The starting design was an antibody Fv modelled against the addiction module toxin RelE from Collinsella sp. AM13-34 (the sequence used may be just one domain of it).

Target: MSVARFKVEFYDKTAEKEYLSLDGSVRAMVDKGIARLALRADEIGKPLSGLLAGCRELKFRTDGIRVIYRIRDGYFTCWFVG

Starting Fv: VH: EVQLVESGGGLVQPGGSLRLSCAASGFTLGLYQMNWVRQAPGKGLEWVGFILSRFNGGTTEYSTSVKGRFTISRDNSKNTLYLQMNSLRAEDTAVYYCARREPDKGLGFWGQGTLVTVSS VL: DIQMTQSPSSLSASVGDRVTITCRASSSVSSLHWYQQKPGKAPKLLIYDASNLESGVPSRFSGSGSGTDYTLTISSLQPEDFATYYCQQDSFNSYTFGQGTKLEIK

Predicted complex (target, then binder):
């Protein structure tokens, strides 16, 4: 059984609201992606540059939703970009 | 607005049990890491434990002083955090706070606390 | 567990004084926070991640440090600043508070 390497948190209330507004099938897909990031956030997301330097992204091909996140001190803090 | 209200404190004998509640409003509790912190009368703050968000399966961690005796849980349908305290000792006498971890910060929202007194 | 030691344990100071409180970790930490607590009240987050002021915290408060040594400074003490101050580290499996520094009116 895999042990989480990263503690998951949402960046702010907007991210929380966006997550809660997802329909069930999209939310289930996002939940699976977040679970992967909780294990491997430093390995599987795409590093970003510019204003988002230090962040990474994971794309969800089906719906165009992207999770942007930052890793610090064993936490990964995320939000959504549609 | 975010609010946290602890309840369930009271007088209990050594060896007894007590369950504390922390009712959350203004946010979805299961999406956040939640903490219990206690403070014995006239003493400093002591971290008791935390429960991670549902994205980490609600994994819990405890201070060594309470591990094996205390259990943190939550009920998402009631938006409520719990602390089950068993095998209570006099040194567990304290005000118990619940607190929400803020992203990239520390514990930014605290309740007003509930007093637990362990005494014969 | 990482131990956090604050110095001094208590301090008397006058309004207008510059006050410095230190916090030392038993091993290097990457995330350290400061809290203010007044009698009968819950703690209040003051500074996060060593040097960032929480919203609504006056600019006379500042924090610095890295690794094992951290400081909280109040540049010009005000009457409302008399309180107890705690540092706190967070690590993956546990949190630890310092024992506190009580700041009193001289």
């Amino acid at each position: 059984m895999s042990v989480a390497r990263f503690k998951v948190e949402f960046y702010d209330k907007t991210a929380e609201k966006e997550y809660l507004s997802l329909d069930g099938s999209v939310r289930a897909m996002v939940d699976k992606g977040i679970a992967r990031l909780a294990l491997r956030a430093d390995e599987i997301g795409k590093p970003l540059s510019g204003l988002l330097a230090g962040c990474r992204e994971l794309k969800f091909r089906t719906d165009g939703i992207r999770v942007i996140y930052r890793i610090r001190d064993g936490y990964f803090t995320c939000w959504f970009v549609g | 607005e975010v609010q946290l209200v602890e309840s369930g404190g009271g007088l209990v004998q050594p060896g007894g049990s007590l369950r504390l509640s922390c009712a959350a409003s203004g946010f979805t509790l299961g999406l956040y890491q939640m903490n219990w912190v206690r403070q014995a009368p006239g003493k400093g703050l002591e971290w008791v434990g935390f429960i991670l968000s549902r994205f980490n399966g609600g994994t819990t961690e405890y201070s060594t002083s309470v591990k094996g005796r205390f259990t943190i849980s939550r009920d998402n349908s009631k938006n409520t955090l719990y602390l089950q305290m068993n095998s209570l000792r006099a040194e567990d006498t304290a005000v118990y706070y619940c607190a929400r971890r803020e992203p990239d910060k520390g514990l930014g929202f605290w309740g007003q606390g509930t007093l637990v007194t362990v005494s014969s | 567990d990482i131990q956090m030691t604050q110095s001094p344990s208590s301090l008397s100071a006058s309004v207008g004084d510059r006050v410095t409180i230190t916090c030392r970790a038993s091993s290097s930490v990457s995330s350290l926070h400061w809290y203010q607590q007044k009698p009968g009240k819950a703690p209040k987050l003051l500074i996060y991640d060593a040097s960032n002021l929480e919203s609504g915290v006056p600019s006379r408060f500042s924090g610095s440090g890295s690794g094992t040594d951290y400081t909280l400074t109040i540049s010009s003490l005000q009457p409302e600043d008399f309180a107890t101050y705690y540092c706190q580290q967070d690590s993956f499996n546990s949190y630890t508070f310092g024992q506190g520094t009580k700041l009193e009116i001289k």

All structures and binding effects described here were predicted by a model, and none was measured in a laboratory. Binder residues carry H: or L: for the heavy or light chain, while target residues have no prefix. Numbering is sequential along each chain.

CDR-H2 lay against a target strand, with H:S53 and H:N56 hydrogen bonding to its backbone and H:F55 resting among V8, F10, Y19 and I34. CDR-H1 met the helix around E16. In CDR-H3, H:R101 formed a salt bridge with E9, and H:D104 paired with R70 and R72. The light chain added contacts around K7, R72 and Y75. Each step was made on the best design so far, the parent, and compared with it.

Step 1, H:F55→Y + H:D104→N, was predicted to bind far worse. The variant could not be placed reliably, so its contacts are unknown. Tyrosine added a hydroxyl to a ring in a largely hydrophobic patch, and asparagine removed the charge that had paired with R70 and R72. Either could have contributed.

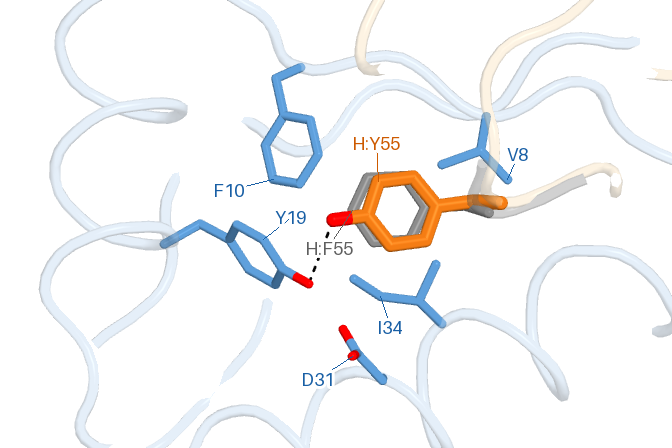
H:F55→Y near V8, F10, Y19 and I34, with the old side chain gray, the new one orange and target residues blue. Dashes in these pictures mark polar contacts in a single prediction; a bond that most other predictions lack is treated as absent in the text.

In step 2, H:F55→Y + L:Y95→F, predicted affinity fell sharply, again without a dependable pose. The light chain substitution deleted the hydroxyl that had bonded to Y75. Tyrosine at H:55 was common to both steps, which suggests that the patch had little room for a longer side chain, although it was never tested alone.

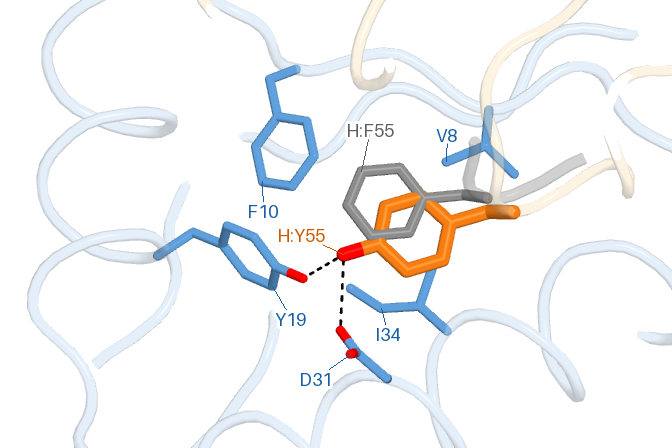
H:F55→Y with target residues V8, F10, Y19, D31 and I34.

Step 3, H:R101→D + L:D49→G, was predicted to be deleterious. H:R101 had paired with E9 while also bonding to and lying against Y75. Aspartate gave this up and put a negative charge beside E9. Glycine at L:49 lost the salt bridge to R72, though it also removed a like charge near D73. The charge reversal is a plausible cause.

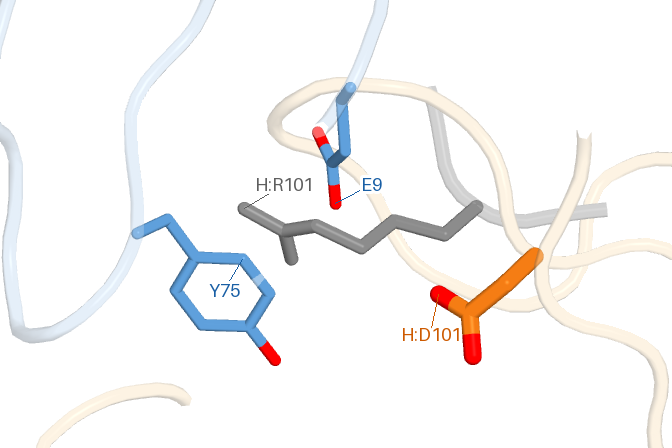
H:R101→D beside target E9 and Y75.

With H:Q33→E + H:S53→N in step 4, the modelled interface deteriorated badly, and no trustworthy placement emerged. In the parent, H:Q33 had hydrogen bonded to Y75, and H:S53 to the V8 backbone. Such bonds depend on geometry and on matching donors with acceptors, which a new charge or a larger side chain may have upset.

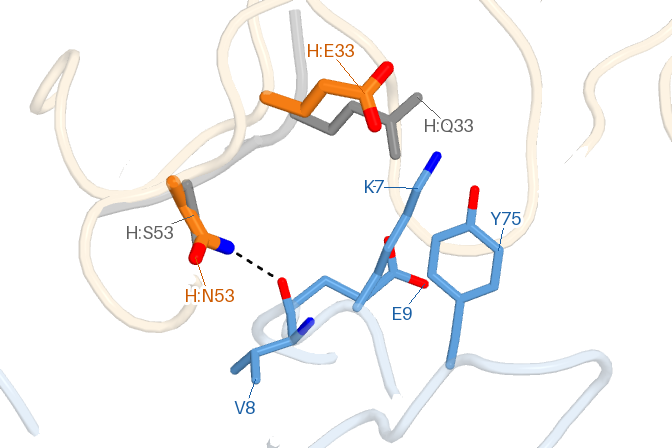
H:Q33→E and H:S53→N with target K7, V8, E9 and Y75.

Step 5, H:F50→L + H:N56→S, was predicted to destabilize the complex severely. H:F50 had only grazed K7, whereas H:N56 had lain against K7 and V8 and bonded to the backbone of F6 and V8. Serine may have been too short to replace that amide, but the pose was too uncertain to check.

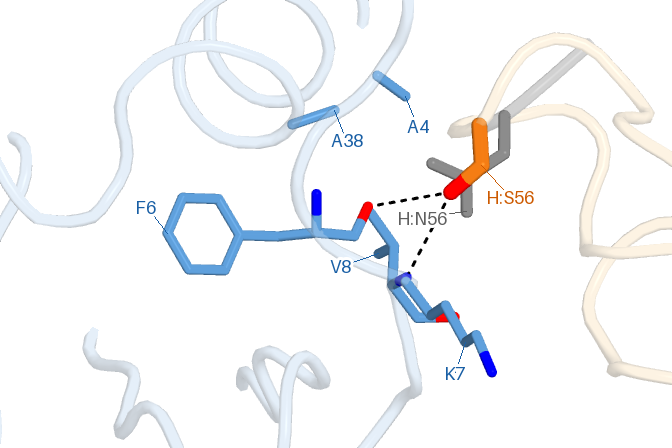
H:N56→S near target A4, F6, K7 and V8.

Step 6, H:F55→H + L:Y95→G, was predicted to be neutral, and the parent stayed. Histidine kept the packing against V8, F10, Y19 and I34 and added hydrogen bonds to Y19 and D31. Meanwhile, glycine lost the bond to Y75, and H:R54 lost its salt bridge to D31. Gains and losses may have cancelled. The patch apparently accepted a compact polar ring, so polarity alone would not explain the tyrosine results.

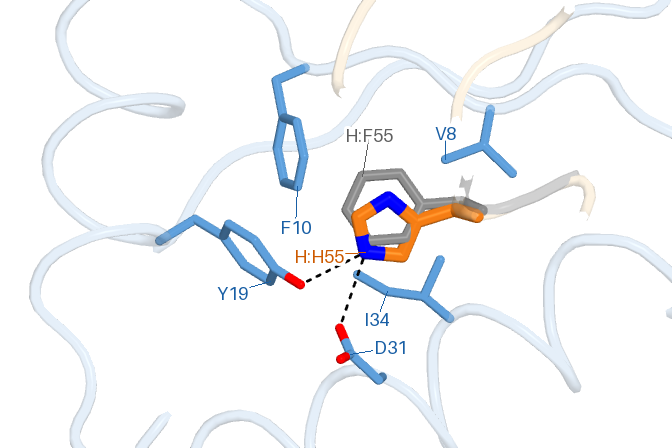
H:F55→H among target V8, F10, Y19, D31 and I34.

In step 7, H:P103→H + H:D104→S, predicted affinity rose, and the variant became the parent. Proline had rested against E9, F10 and Y11, while histidine lay against F10 and D12 and reached E16 with a hydrogen bond. Serine kept the bond from its own backbone to E9 but gave up the salt bridges to R70 and R72. It also removed a negative charge close to E9. That relief, the new histidine bond or both may have outweighed the losses, which included heavy chain hydrogen bonds to Y75.

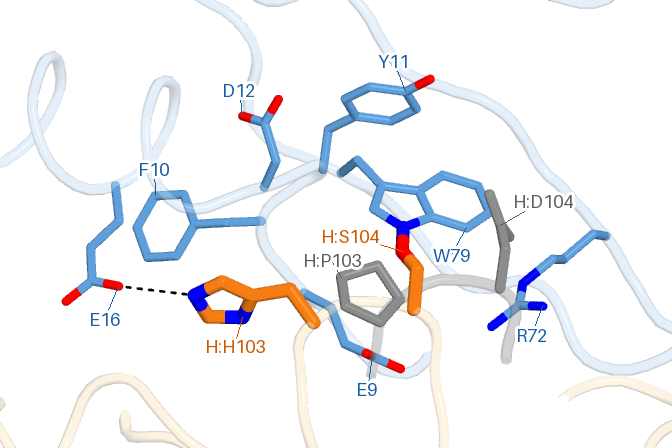
H:P103→H and H:D104→S with target E9, F10, Y11, D12, E16 and R72.

Step 8, H:N56→L + H:E102→Q, was predicted to be strongly deleterious and gave no reliable pose. H:E102 had made only marginal contact with E9, so suspicion falls more on H:56. Leucine is close to asparagine in size, but its side chain cannot hydrogen bond to a strand's backbone.

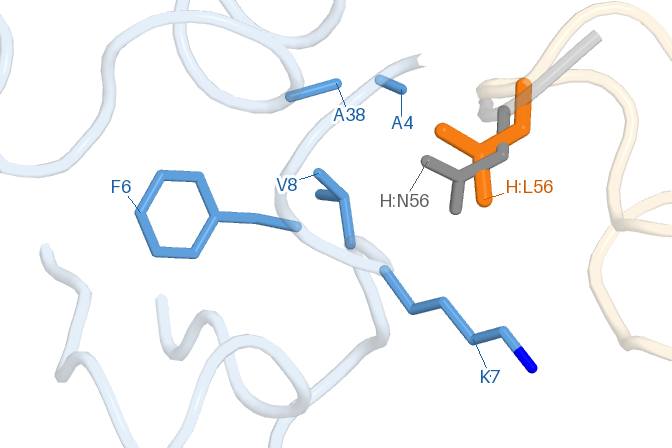
H:N56→L beside target F6, K7 and V8.

For step 9, H:N56→L + H:H103→V, predicted affinity dropped steeply, and the binder's position was again unresolved. Both substitutions put aliphatic groups where polar ones had made hydrogen bonds, H:N56 to the strand and H:H103 to E16. Covering polar target atoms without giving them a partner is generally costly, and may have been so here.

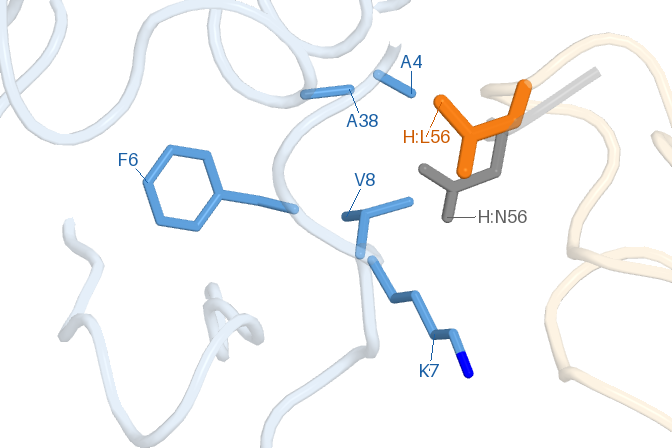
H:N56→L with target A4, F6, K7, V8 and A38.

Step 10, H:L52→K + L:S30→R, was predicted to bind worse. Leucine had leaned on K7, but lysine found no lasting contact, perhaps because the positive charges avoided each other. Arginine at L:30 lay against Y75, whereas serine had touched D73. H:N56 also lost its bond to the F6 backbone.

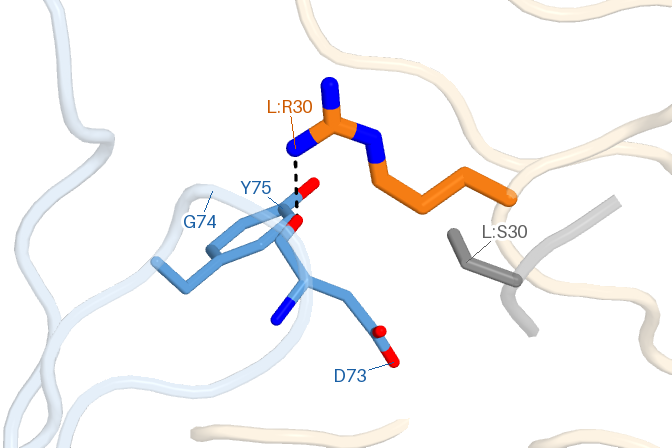
L:S30→R near target D73, G74 and Y75.

With step 11, H:L52→D + L:N93→S, the modelled interface improved, and both substitutions were carried forward. Aspartate replaced leucine's packing against K7 with a salt bridge. L:S93 only brushed K7, where asparagine had made no regular contact. Elsewhere, H:S104 gained a bond to the Y11 backbone and L:S30 bonded to R72 and D73, while H:F55 lost touch with I34. Together with step 10, this suggests that charge complementarity with K7 mattered, though neither step isolated it.

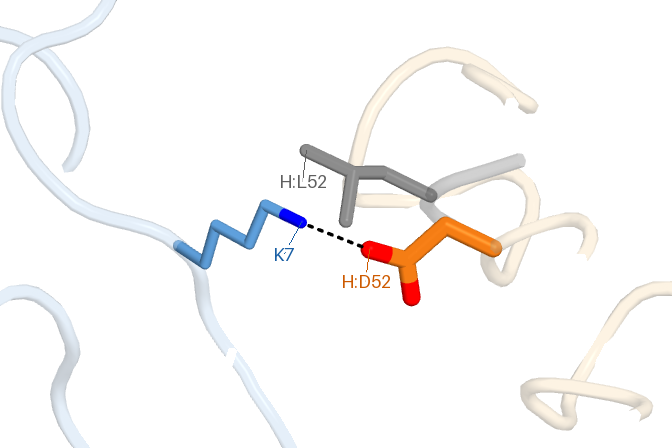
H:L52→D next to target K7.

Step 12, H:S104→F + L:S30→F, was predicted to destabilize the complex greatly. H:F104 spread across E9, F10, Y11, Y75 and T77, but serine's hydrogen bonds to the F10 and Y11 backbone disappeared. L:F30 likewise exchanged a hydrogen bond to D73 for packing. The added bulk was apparently a poor substitute for well-placed hydroxyls.

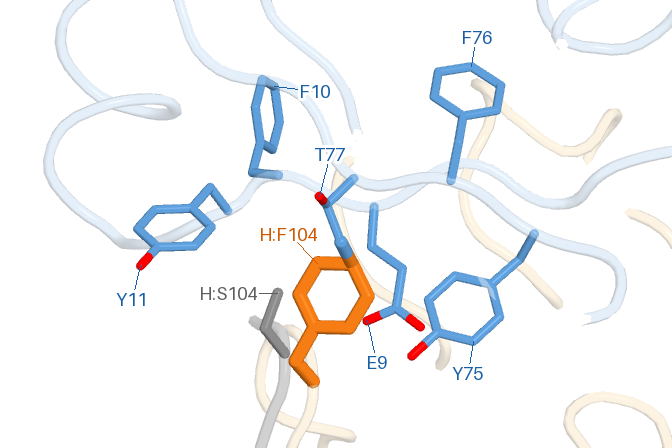
H:S104→F among target E9, F10, Y11, Y75 and T77.

Step 13, H:Y32→E + H:H103→F, was predicted to bind much worse, with no credible pose to inspect. Both original side chains had hydrogen bonded to E16. Glutamate would bring a like charge toward that carboxylate, and phenylalanine has no donor to offer it, so E16 was probably left poorly partnered.

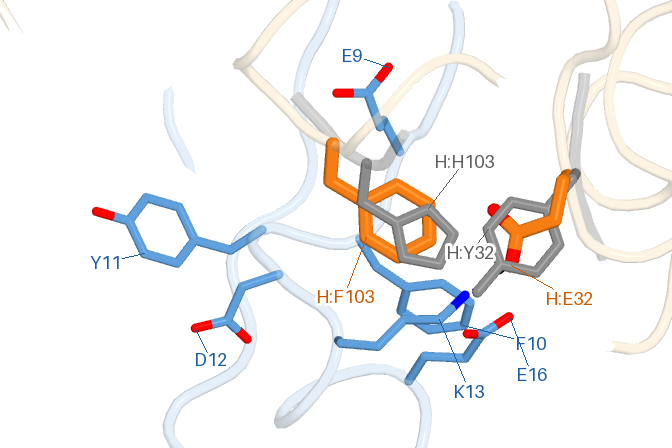
H:Y32→E and H:H103→F with target F10, D12, K13 and E16.

Step 14, H:T28→S + H:G57→R, was predicted to be beneficial and supplied the next parent. Neither threonine nor serine at H:28 held a consistent target contact at this stage. Glycine at H:57 had none either, and arginine merely skimmed A4. The contacts do not explain this gain.

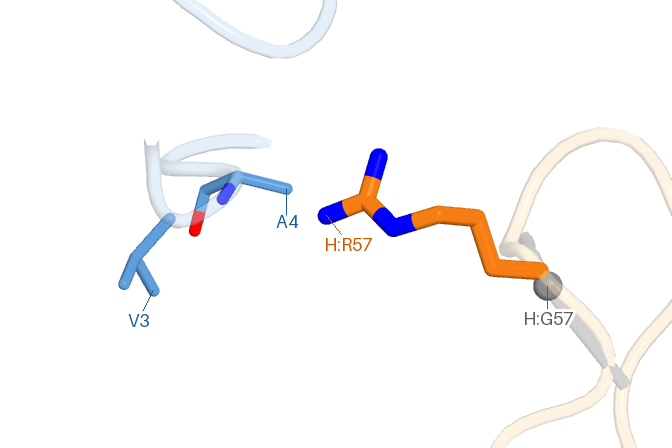
H:G57→R near target V3 and A4.

After H:R101→F + L:F92→L in step 15, the modelled interface deteriorated markedly. H:F101 lost the salt bridge to E9 and hardly reached Y75. L:F92 had lain across K7, V8, E9 and Y75, with its backbone bonded to K7, and leucine kept none of this. The binder shifted, and H:H103 lost its contacts with F10, D12 and E16. One or both original residues probably helped hold the orientation.

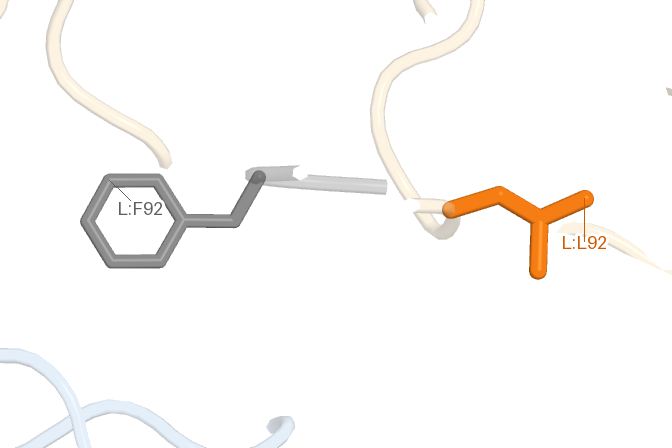
L:F92→L with the old binder laid onto the new pose and no target residue near enough to draw.

In step 16, H:N56→F + L:F92→L, predicted affinity fell a long way, and the model could not settle on a placement. Phenylalanine removed the amide that had bonded to the V8 backbone, while leucine removed the ring lying against the same strand. Both positions had figured in earlier losses, so the blame cannot be divided.

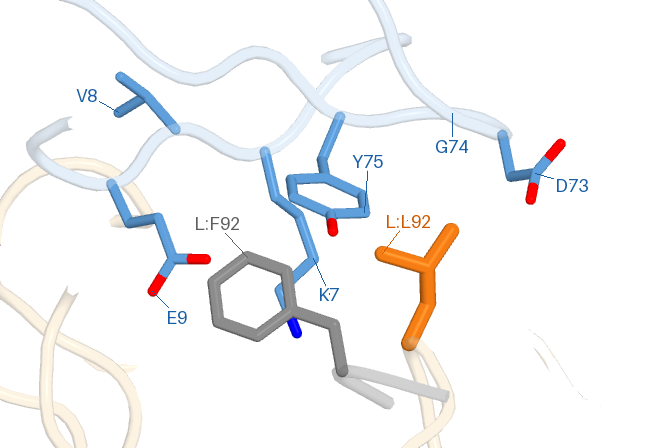
L:F92→L with the variant laid onto the parent's pose, near target K7, V8, E9 and Y75.

Step 17, H:D52→A + H:F55→R, was predicted to be highly deleterious and left the pose undetermined. Alanine could not keep the salt bridge to K7. Arginine put a long, charged side chain where a ring had sat against V8, F10 and Y19, a likely mismatch in both shape and chemistry.

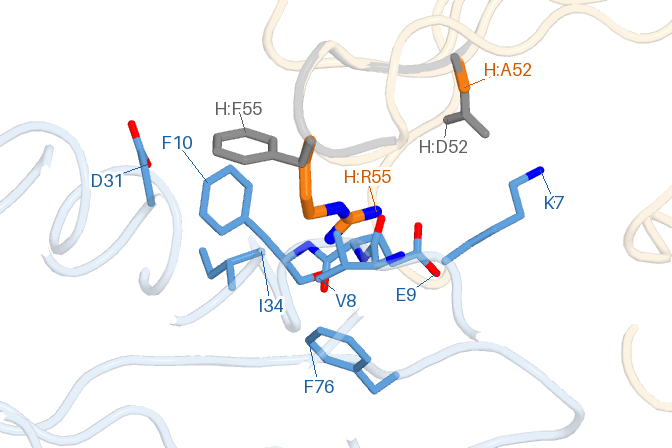
H:D52→A and H:F55→R with the variant laid onto the parent's pose, near target K7, V8, F10, D31 and I34.

The best design overall came from step 14 and carried H:T28→S + H:L52→D + H:G57→R + H:P103→H + H:D104→S + L:N93→S. It was predicted to bind far better than the start, and its interface was modelled with confidence.

Final Fv: VH: EVQLVESGGGLVQPGGSLRLSCAASGFSLGLYQMNWVRQAPGKGLEWVGFIDSRFNRGTTEYSTSVKGRFTISRDNSKNTLYLQMNSLRAEDTAVYYCARREHSKGLGFWGQGTLVTVSS VL: DIQMTQSPSSLSASVGDRVTITCRASSSVSSLHWYQQKPGKAPKLLIYDASNLESGVPSRFSGSGSGTDYTLTISSLQPEDFATYYCQQDSFSSYTFGQGTKLEIK

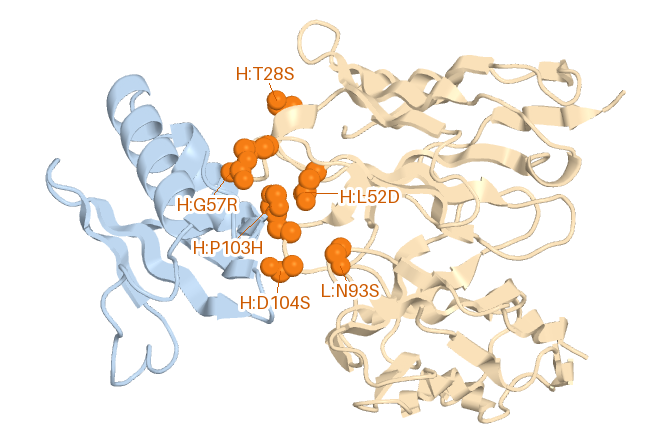
The whole final complex, with the target pale blue, the binder pale orange and side chains that differ from the start as orange spheres.

Since substitutions always came in pairs, the preferences at single positions remain inferences. The predictions favored a binder that matched the target stretch from K7 to Y11 in both charge and hydrogen bonding. That meant an acid at H:52 for K7 and arginine at H:101 for E9, with asparagine at H:56 and serine at H:104 bonding to the target backbone. Aromatic rings completed the fit, with L:F92 across K7, V8, E9 and Y75, and a compact ring at H:55 against V8, F10 and Y19, where histidine also appeared tolerable.

On the helical side, the predictions favored hydrogen bond donors for E16, supplied by H:Y32 and H:H103. H:L31 against E16 and L20, and H:R54 with Y19 and D31, also belonged to the final interface but were never varied.

The modelled results argued against acids near E9 or E16, a positive charge facing K7, tyrosine or arginine at H:55, and leucine at L:92. They also argued against replacing H:N56 or trading the hydrogen-bonding side chains at H:103 and H:104 for hydrophobic ones, even when that added packing.